# Shaping a minibinder along a strand of a phage tail protein

A phenylalanine sits midway along an accessible β-strand of this phage tail protein, forming a hydrophobic patch with a nearby tyrosine and leucine. The starting design, a 75-residue minibinder, lays a strand of its own alongside it. Nothing here comes from a binding experiment: every structure and every effect is a computed prediction.

Target sequence: MTDEITRLVRFTSKGLDEVLQAKNQGLKGEITHIGAGTGRYNPDGTEVALRDERQRVAIVDYEDLGERQLRMAALFDGDGEYEIGEFGFYLASGTLLAVYSVAGTLLTYKAAAARVLQKFTLDVSPLPADSVTIVVGSDNLNLLLAEEIAIMAAASVGNMSRHVDLMFRVMHLEAK

Starting binder: MKWKDLSEKEKKKILKMASLYGFEEIAEDMLYTNLLIMTTIMFYPDGTILIMEAEVDKKTKKAKGRVELIDPNNN

Modelled complex:
Amino acid sequence: MTDEITRLVRFTSKGLDEVLQAKNQGLKGEITHIGAGTGRYNPDGTEVALRDERQRVAIVDYEDLGERQLRMAALFDGDGEYEIGEFGFYLASGTLLAVYSVAGTLLTYKAAAARVLQKFTLDVSPLPADSVTIVVGSDNLNLLLAEEIAIMAAASVGNMSRHVDLMFRVMHLEAK
Amino acid sequence: MKWKDLSEKEKKKILKMASLYGFEEIAEDMLYTNLLIMTTIMFYPDGTILIMEAEVDKKTKKAKGRVELIDPNNN
Repeated sequence: MTDEITRLVRFTSKGLDEVLQAKNQGLKGEITHIGAGTGRYNPDGTEVALRDERQRVAIVDYEDLGERQLRMAALFDGDGEYEIGEFGFYLASGTLLAVYSVAGTLLTYKAAAARVLQKFTLDVSPLPADSVTIVVGSDNLNLLLAEEIAIMAAASVGNMSRHVDLMFRVMHLEAK
Repeated sequence: MKWKDLSEKEKKKILKMASLYGFEEIAEDMLYTNLLIMTTIMFYPDGTILIMEAEVDKKTKKAKGRVELIDPNNN
């Protein structure tokens, strides 16, 4: 009937079973890694892997925002270039807990020349209370400095907003 | 490698992403979402930073995007 867009991080059956078993033993599922890949599909919860995973990296930062919201960040480094159509969230066991992808949709991009810091704010209400935690890999001082620079630059963006707007209009005309 | 040195293929991909985030409302009515904010920050070796962010307003169930491009040489 109506074309409706769903932006849903889909929890997998295997991941949920593992988290529930850990909770029944008084433990928490540990989310440790985020993968990025090029698949573009609507997950159905049966996934055990991304379709075309290009990188899997440790989570470098997280914040519990309260109200069942978690913020996490991962840094995709390296010289690879690919279109990101899927993200996977992995437990310490290597189990794929959750998948984000939308059929036919480009989510974001790993440019060959750039270090790409990817952040997510997730509502984890679908999980049992106190059933997961996030485990951060080793911190990288260069990442912390780069994030601080980006935050300061974003706060001063008003000085450049007119320039950025013009630049994107020119780029649109060239791209047709 | 600097922003200006990107291939035409890479530039077209980044321009497509930026146009989806920066100057068009990306909001459509959503049935359900648990991804409230997604932010991509690209750090280029020449100090250029590209920020692309989508955020869902839970009351309206619409998403809004923004794009910021920061060029340290054009402050």

Binder residues 34 to 43 pair through backbone hydrogen bonds with the target stretch from Asp123 back to Arg115. The binder's Leu35 and Met38 cover that phenylalanine, target Phe120, and its neighbor Tyr100, while the binder's first helix lies across target residues 106 to 109. Each mutant is made from and compared with the baseline, meaning the best design so far.

## The pairing strand and the loop leading into it

T33S/T40S/T48V comes out ahead in the prediction. In the binder's loop, Thr33 lies against target Arg7 and hydrogen-bonds to its backbone, whereas Ser33 rests against target Leu8. On the pairing strand, Ser40 keeps the threonine's hydrogen bonds to target Thr108 and Gln118 and also nestles against Thr108. Binder position 48 has no lasting contact either way. Dropping a methyl group while keeping the hydroxyl may allow a closer fit, but the binder also shifts, and no single change can take the credit. All three enter the baseline.

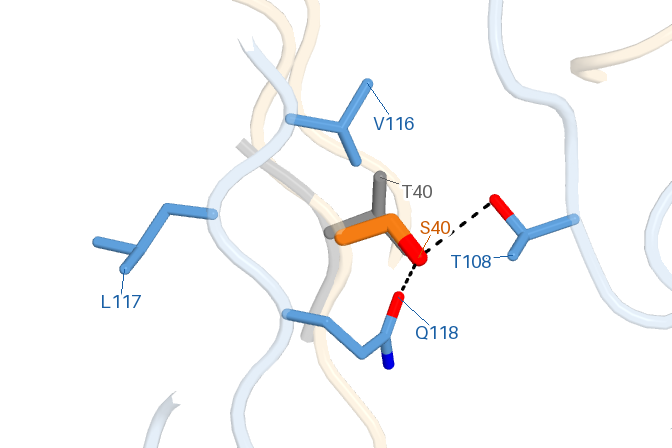
T40S beside target Thr108 and Gln118, with the old side chain in gray, the new one in orange and target residues in blue. Here and below, any dashes link polar atoms that lie close in one sampled model; the text follows the consensus of the predictions, so the two can differ.

Y32S/L35A is predicted to be severely damaging. The mutant cannot be placed reliably on the target. In the baseline, binder Tyr32 has no stable contact, while Leu35 sits against target Val9, Tyr100 and Phe120. Alanine is probably too short to cover that patch, though a contribution from Y32S cannot be excluded.

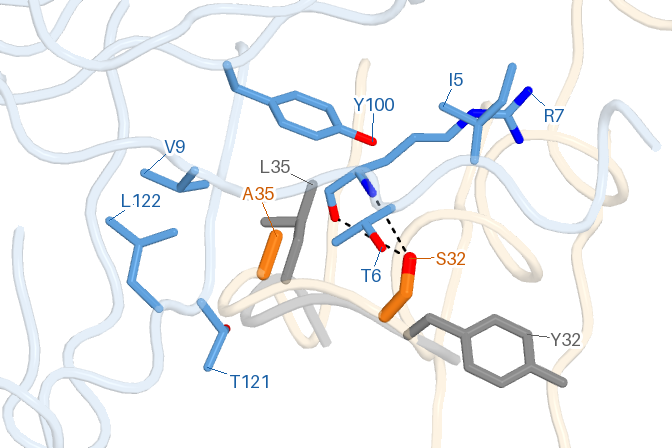
L35A and Y32S, with target Arg7, Val9, Tyr100 and Leu122.

N34G/G65A falls far behind in the prediction. Binder Asn34 touches target Phe11 and Pro126 and makes a backbone hydrogen bond with Asp123. Gly34 bonds to the backbone of target Val9 instead, and the binder moves, its Ile26 and Met38 both losing target Leu107. Position 65 stays out of the interface. Glycine may loosen the entry to the pairing strand, although Ala65 could also disturb the binder's own fold.

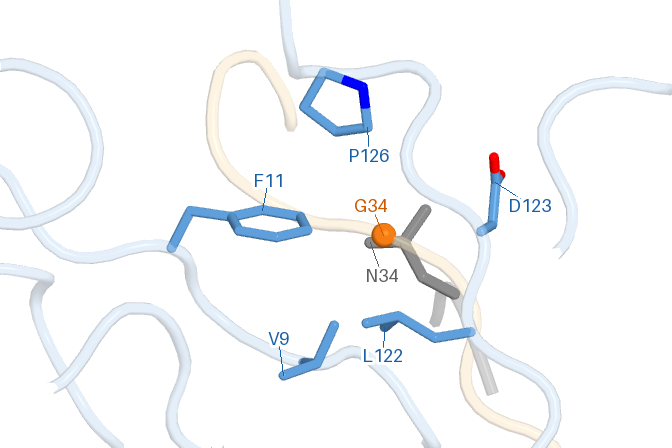
N34G among target Val9, Phe11, Asp123 and Pro126.

## The first helix and the loop

Y21I, on its own, is expected to reduce affinity. Binder Tyr21 has no persistent contact in this baseline, though it hydrogen-bonds to the backbone of target Leu107 in the starting design. Ile21 meets target Leu106, Leu107 and Thr108, while binder Ser40 loses its close fit against Thr108 and the loop contacts rearrange. New hydrophobic contact is evidently not enough. A β-branched side chain may suit this helix poorly, and isoleucine has no hydroxyl to offer the target backbone.

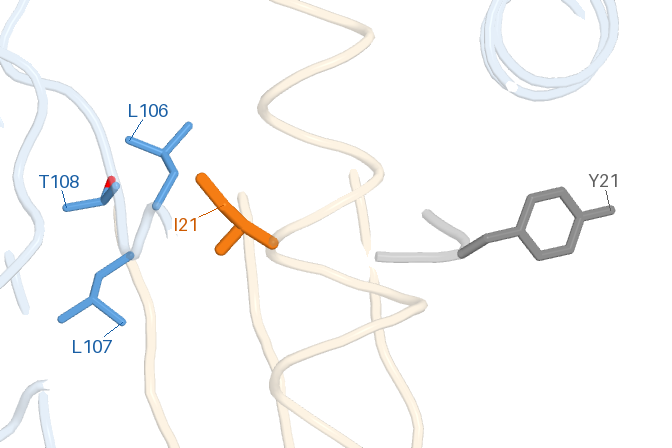
Y21I near target Leu106, Leu107 and Thr108, with the old binder superimposed on the new pose.

N34W/I37H/I70M is predicted to be very harmful. No dependable binding arrangement emerges. The mutant replaces binder Asn34 beside target Phe11 and Pro126, Ile37 opposite target Thr121, and Ile70 against target Ala154. Tryptophan could be too bulky for the loop, but all three positions touch the target, so the cause stays open.

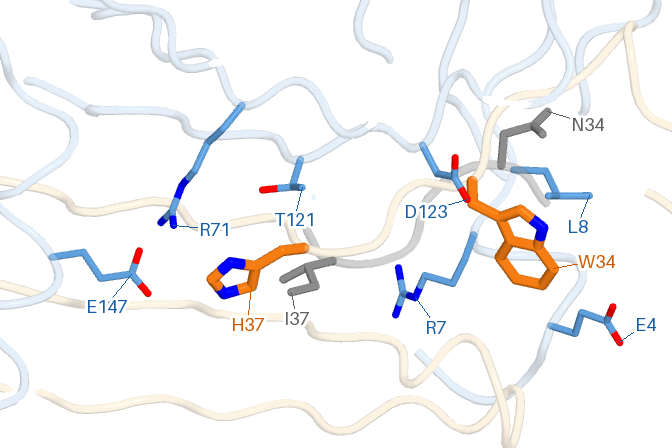
N34W and I37H, with target Arg7, Arg71, Thr121 and Asp123.

With M17W/N34E, affinity is expected to drop sharply. Binder Met17 lies against target Glu83, Leu106 and Tyr109, whereas Trp17 only grazes target Asp17 in a displaced pose. Binder Glu34 keeps the backbone bond to target Asp123 and gains a salt bridge with Arg7, but it also brings its negative charge close to that of Asp123. Either the lost helix contacts or this repulsion could outweigh the new salt bridge.

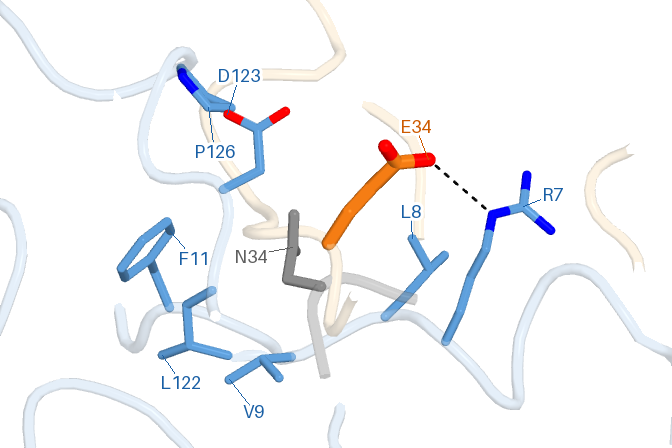
N34E with target Arg7, Phe11, Asp123 and Pro126.

## The patch around target Tyr100 and Phe120

L35Q/M38F/P72F comes out far behind in the prediction. Binder Gln35 keeps target Tyr100 and picks up Leu122, but gives up Val9 and Phe120. Binder Phe38 retains methionine's partners, target Phe87, Tyr100, Leu107 and Phe120, and adds Gln118. Binder Phe72 reaches target Ala153, where proline has no contact, and the pose changes. A polar amide on a hydrophobic patch is a plausible cost, as is a rigid ring replacing a flexible chain.

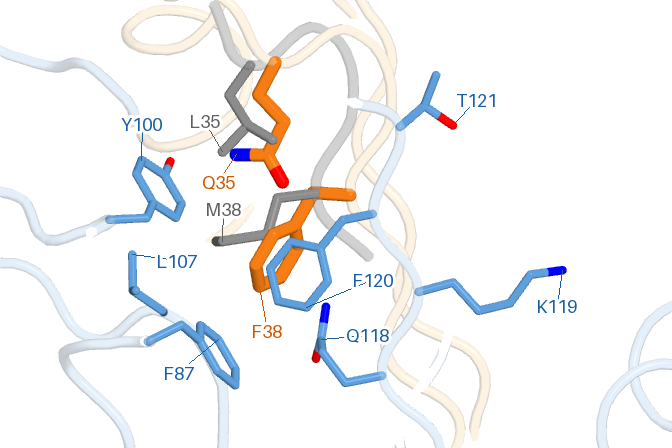
M38F and L35Q against target Phe87, Tyr100, Leu107 and Phe120.

Y32L/M38L is predicted to be harmful. Binder Leu32 only brushes target Arg7 and Leu8, where tyrosine has no firm contact. The clearer difference is at binder position 38, where leucine keeps target Phe120 but loses Phe87, Tyr100 and Leu107. Leucine is hydrophobic too, but it is shorter and branched, so it probably lacks methionine's reach.

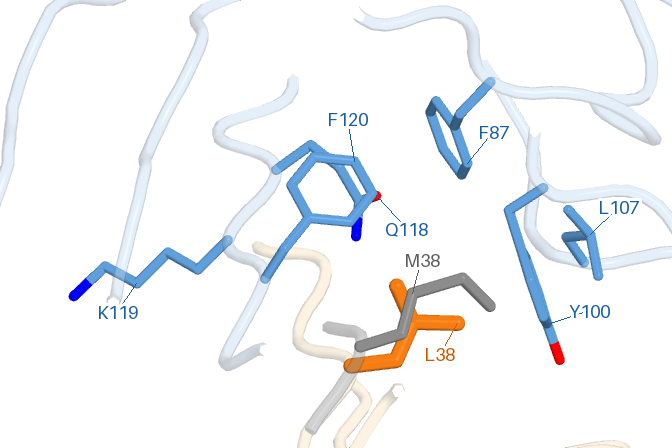
M38L with target Phe87, Tyr100, Leu107 and Phe120.

M38F/F43I is expected to reduce affinity. Binder Phe38 touches everything methionine does, plus target Thr108 and Gln118, and the binder shifts. Binder Ile43 keeps the backbone bond to target Arg115 but loses phenylalanine's contact with Leu117, so either change could be responsible. Every mutant replacing Met38 has fallen behind, which suggests that a long, flexible chain fits best, though none changes it alone.

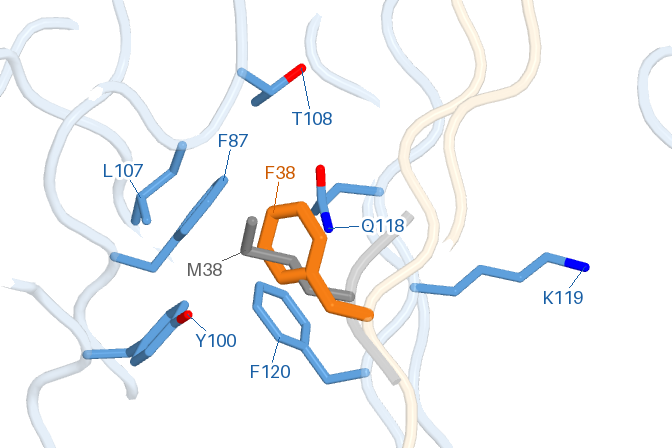
M38F amid target Phe87, Tyr100, Thr108, Gln118 and Phe120.

## The flanking helices and outer strands

I14V/I49Y/I70L is predicted to be harmless but no improvement, so the baseline stays. Binder Ile14 and Ile49 make only glancing contacts, with target Tyr109 and Ala154 respectively, and their replacements make none that last. Binder Ile70 rests on target Ala154, while Leu70 just skims Ala155. These light contacts seem to contribute little, although a new backbone bond between binder Tyr32 and target Leu8 may offset a loss.

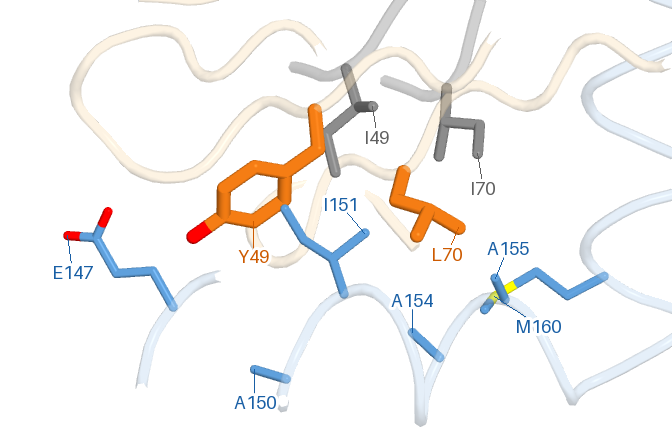
I49Y and I70L near target Ile151, Ala154 and Ala155.

For D29M/S33V, the predicted effect is highly damaging. The mutant has no trustworthy placement on the target. In the baseline, binder Asp29 lightly touches target Val102, and Ser33 sits against target Leu8. Valine at 33 adds a branch and removes the hydroxyl, which may upset the loop, while methionine at 29 removes a charge from the second helix. The two effects cannot be separated.

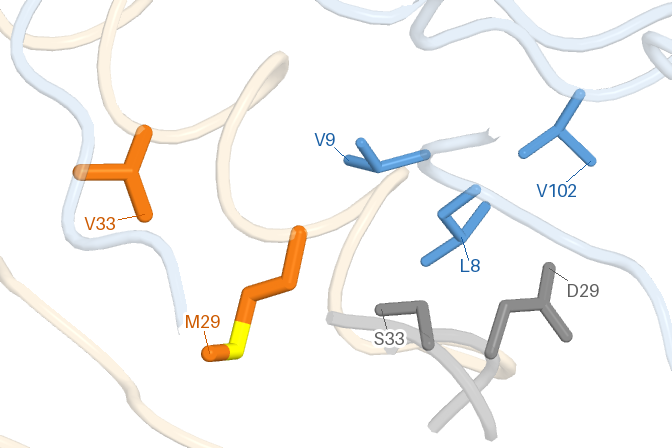
D29M and S33V near target Leu8, Val9 and Val102, with the mutant superimposed on the earlier design's pose.

## Both faces of the strand at target Thr121

Y32K/I37D is expected to enhance affinity. Binder Ile37 pairs with the backbone of target Thr121 and leans against that residue. Asp37 keeps both interactions, adds hydrogen bonds to the side chain and backbone of Thr121, and forms a salt bridge with target Arg71. This face of the strand is polar, unlike the Phe120 face, so a small polar residue plausibly suits it better.

Binder Lys32 only skirts target Glu4, Arg7 and Leu8, where tyrosine has no stable partner. The pose also shifts, with binder Lys13 trading its salt bridge from target Glu81 to Glu83. The contacts point toward Asp37 without isolating it, and both changes join the baseline.

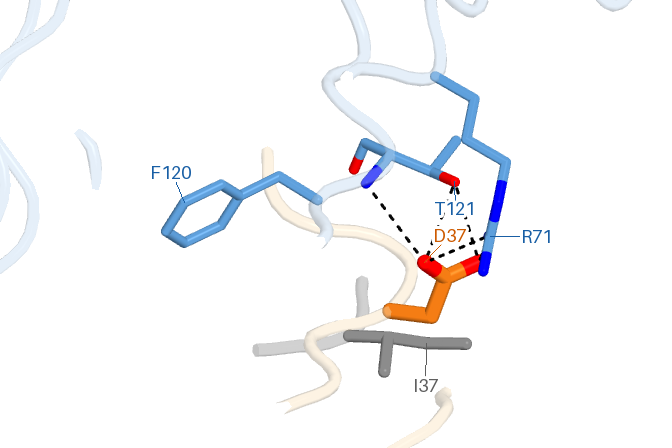
I37D with target Arg71, Phe120 and Thr121.

G22A/L35I is predicted to be tolerated, finishing about level, and is not carried forward. Binder Ile35 covers target Val9, Tyr100 and Phe120 just as leucine does, and position 22 has no lasting contact before or after. Set beside the alanine and glutamine mutants, this suggests that position 35 needs hydrophobic bulk more than one exact shape.

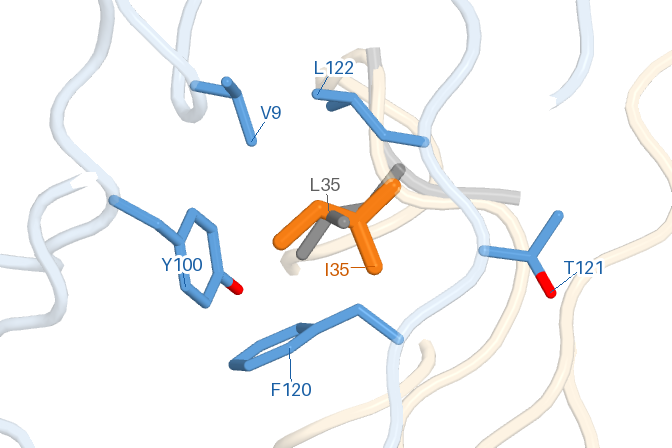
L35I against target Val9, Tyr100 and Phe120.

E25S/L35I/D37S comes out about even in the prediction, leaving the baseline unchanged. Binder position 25 stays off the target, and Ile35 exchanges target Val9 for Leu122 while holding Tyr100 and Phe120. Binder Ser37 loses the salt bridge to target Arg71 but keeps the backbone pairing and a hydrogen bond to Thr121. The salt bridge therefore looks dispensable, at least in this combination. Hydrogen bonding to Thr121 may be the useful feature that serine and aspartate share.

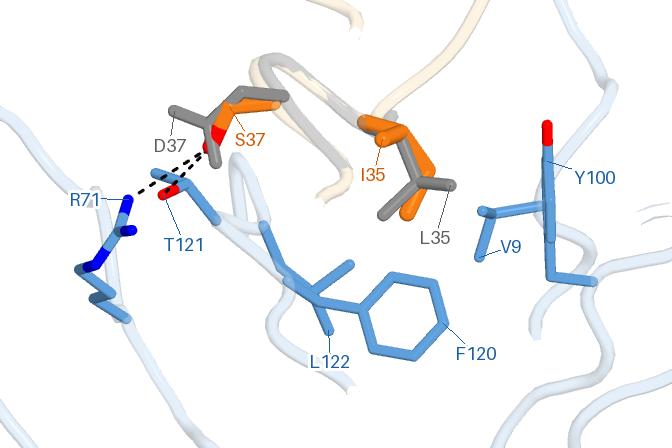
L35I and D37S with target Arg71, Tyr100, Phe120 and Thr121.

## The helices over target residues 102 to 109

Y21I/L35I comes out behind in the prediction. In this baseline, binder Tyr21 hydrogen-bonds to the backbone of target Leu107. Ile21 replaces that bond with nonpolar contact to target Leu107 and Thr108, and further along the helix, binder Lys13 and Ile14 lose target Glu83 and Tyr109. Binder Ile35 still covers target Tyr100 and Phe120. Since L35I is tolerated in other mutants and Y21I is harmful alone, the change at 21 is the likely cause.

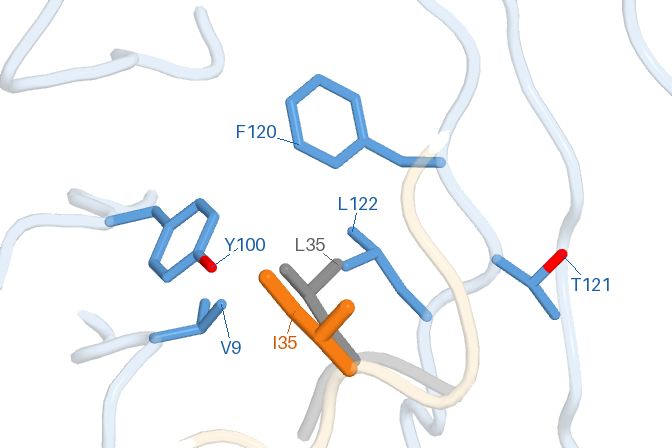
L35I beside target Tyr100, Phe120 and Leu122.

Y21I/D29R/L35I is expected to reduce affinity greatly. Binder Ile21 again lacks the bond to target Leu107, while Ile35 keeps leucine's partners. Binder Arg29 retains aspartate's contact with target Val102 and adds contact and a hydrogen bond with Thr105, but the binder moves. Only D29R distinguishes this mutant from the previous one, so arginine appears to deepen the loss despite its added interactions.

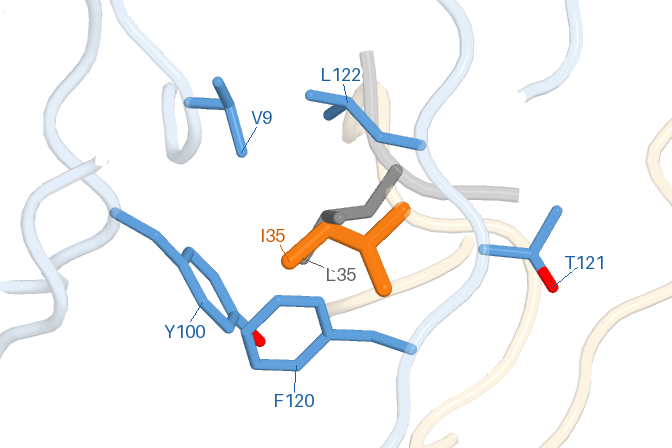
L35I with target Val9, Tyr100 and Phe120.

E25M/D29R/L35I is predicted to be strongly damaging. Binder position 25 has no stable contact either way, and Ile35 holds the same patch as leucine. Binder Arg29 hydrogen-bonds to target Thr105 but leaves Val102, and in the altered pose binder Met17 loses target Leu107 and Thr108. With Tyr21 intact here, suspicion again falls on D29R. Together with the methionine mutant, this suggests that position 29 needs a short side chain, a negative charge or both.

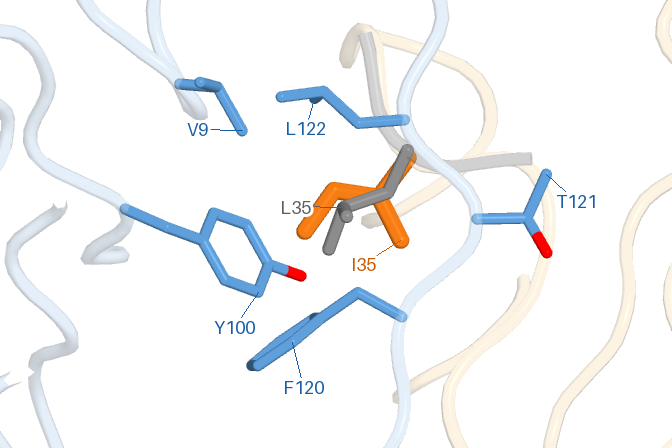
L35I among target Val9, Tyr100, Phe120 and Leu122.

L20K, a single change, is predicted to be advantageous and is kept. Binder Leu20 only grazes target Thr105 and Leu106, and Lys20 makes no lasting contact, so the contacts do not explain the gain. One possibility is that a charged, helix-friendly residue suits a largely exposed position better than leucine does.

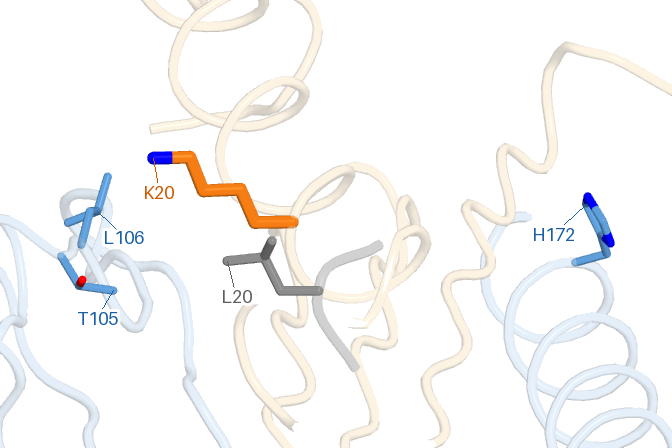
L20K with target Thr105, Leu106 and His172.

## The whole interface

The best design overall carries L20K/Y32K/T33S/I37D/T40S/T48V. It comes out far ahead of the starting binder in the prediction, and its interface is modelled with confidence.

Final binder: MKWKDLSEKEKKKILKMASKYGFEEIAEDMLKSNLLDMTSIMFYPDGVILIMEAEVDKKTKKAKGRVELIDPNNN

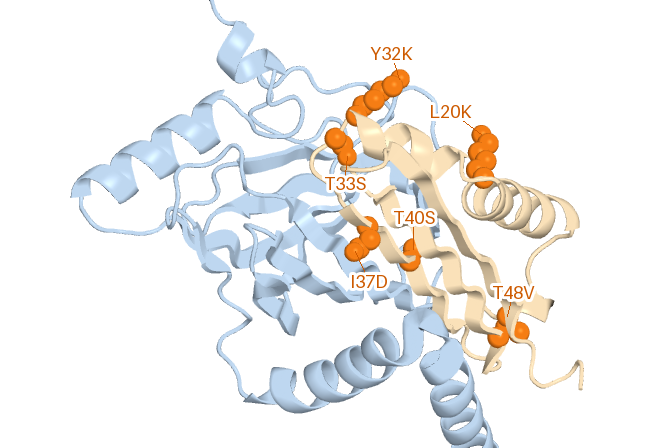
The final complex, with the target in pale blue, the binder in pale orange and the side chains that differ from the start as orange spheres.

The predictions favor a binder whose residues 34 to 43 pair with the target strand from Asp123 to Arg115, with side chains matched to each face. Over target Tyr100 and Phe120, they favor leucine or isoleucine at binder position 35 and flexible methionine at 38. Small hydrogen-bonding residues suit the polar spots: aspartate or serine at 37, facing target Thr121, and serine at 40, facing target Thr108 and Gln118.

Around the strand, the favored binder has Ser33 and Asn34 in the loop, Met17 across target residues 106 to 108, Tyr21 bonded to the backbone of target Leu107, and Asp29 by target Val102. Lysine fits at the peripheral positions 20 and 32.

The predictions argue most directly against isoleucine at binder position 21 and arginine at 29. On the weaker evidence of combined changes, they also disfavor a tiny or polar residue at 35, tryptophan at 17, methionine at 29, valine at 33, and the replacements tried for Asn34 and Met38. Several of these mutants gain contacts and still fall behind, so an added contact is best judged by what happens to the rest of the modelled interface.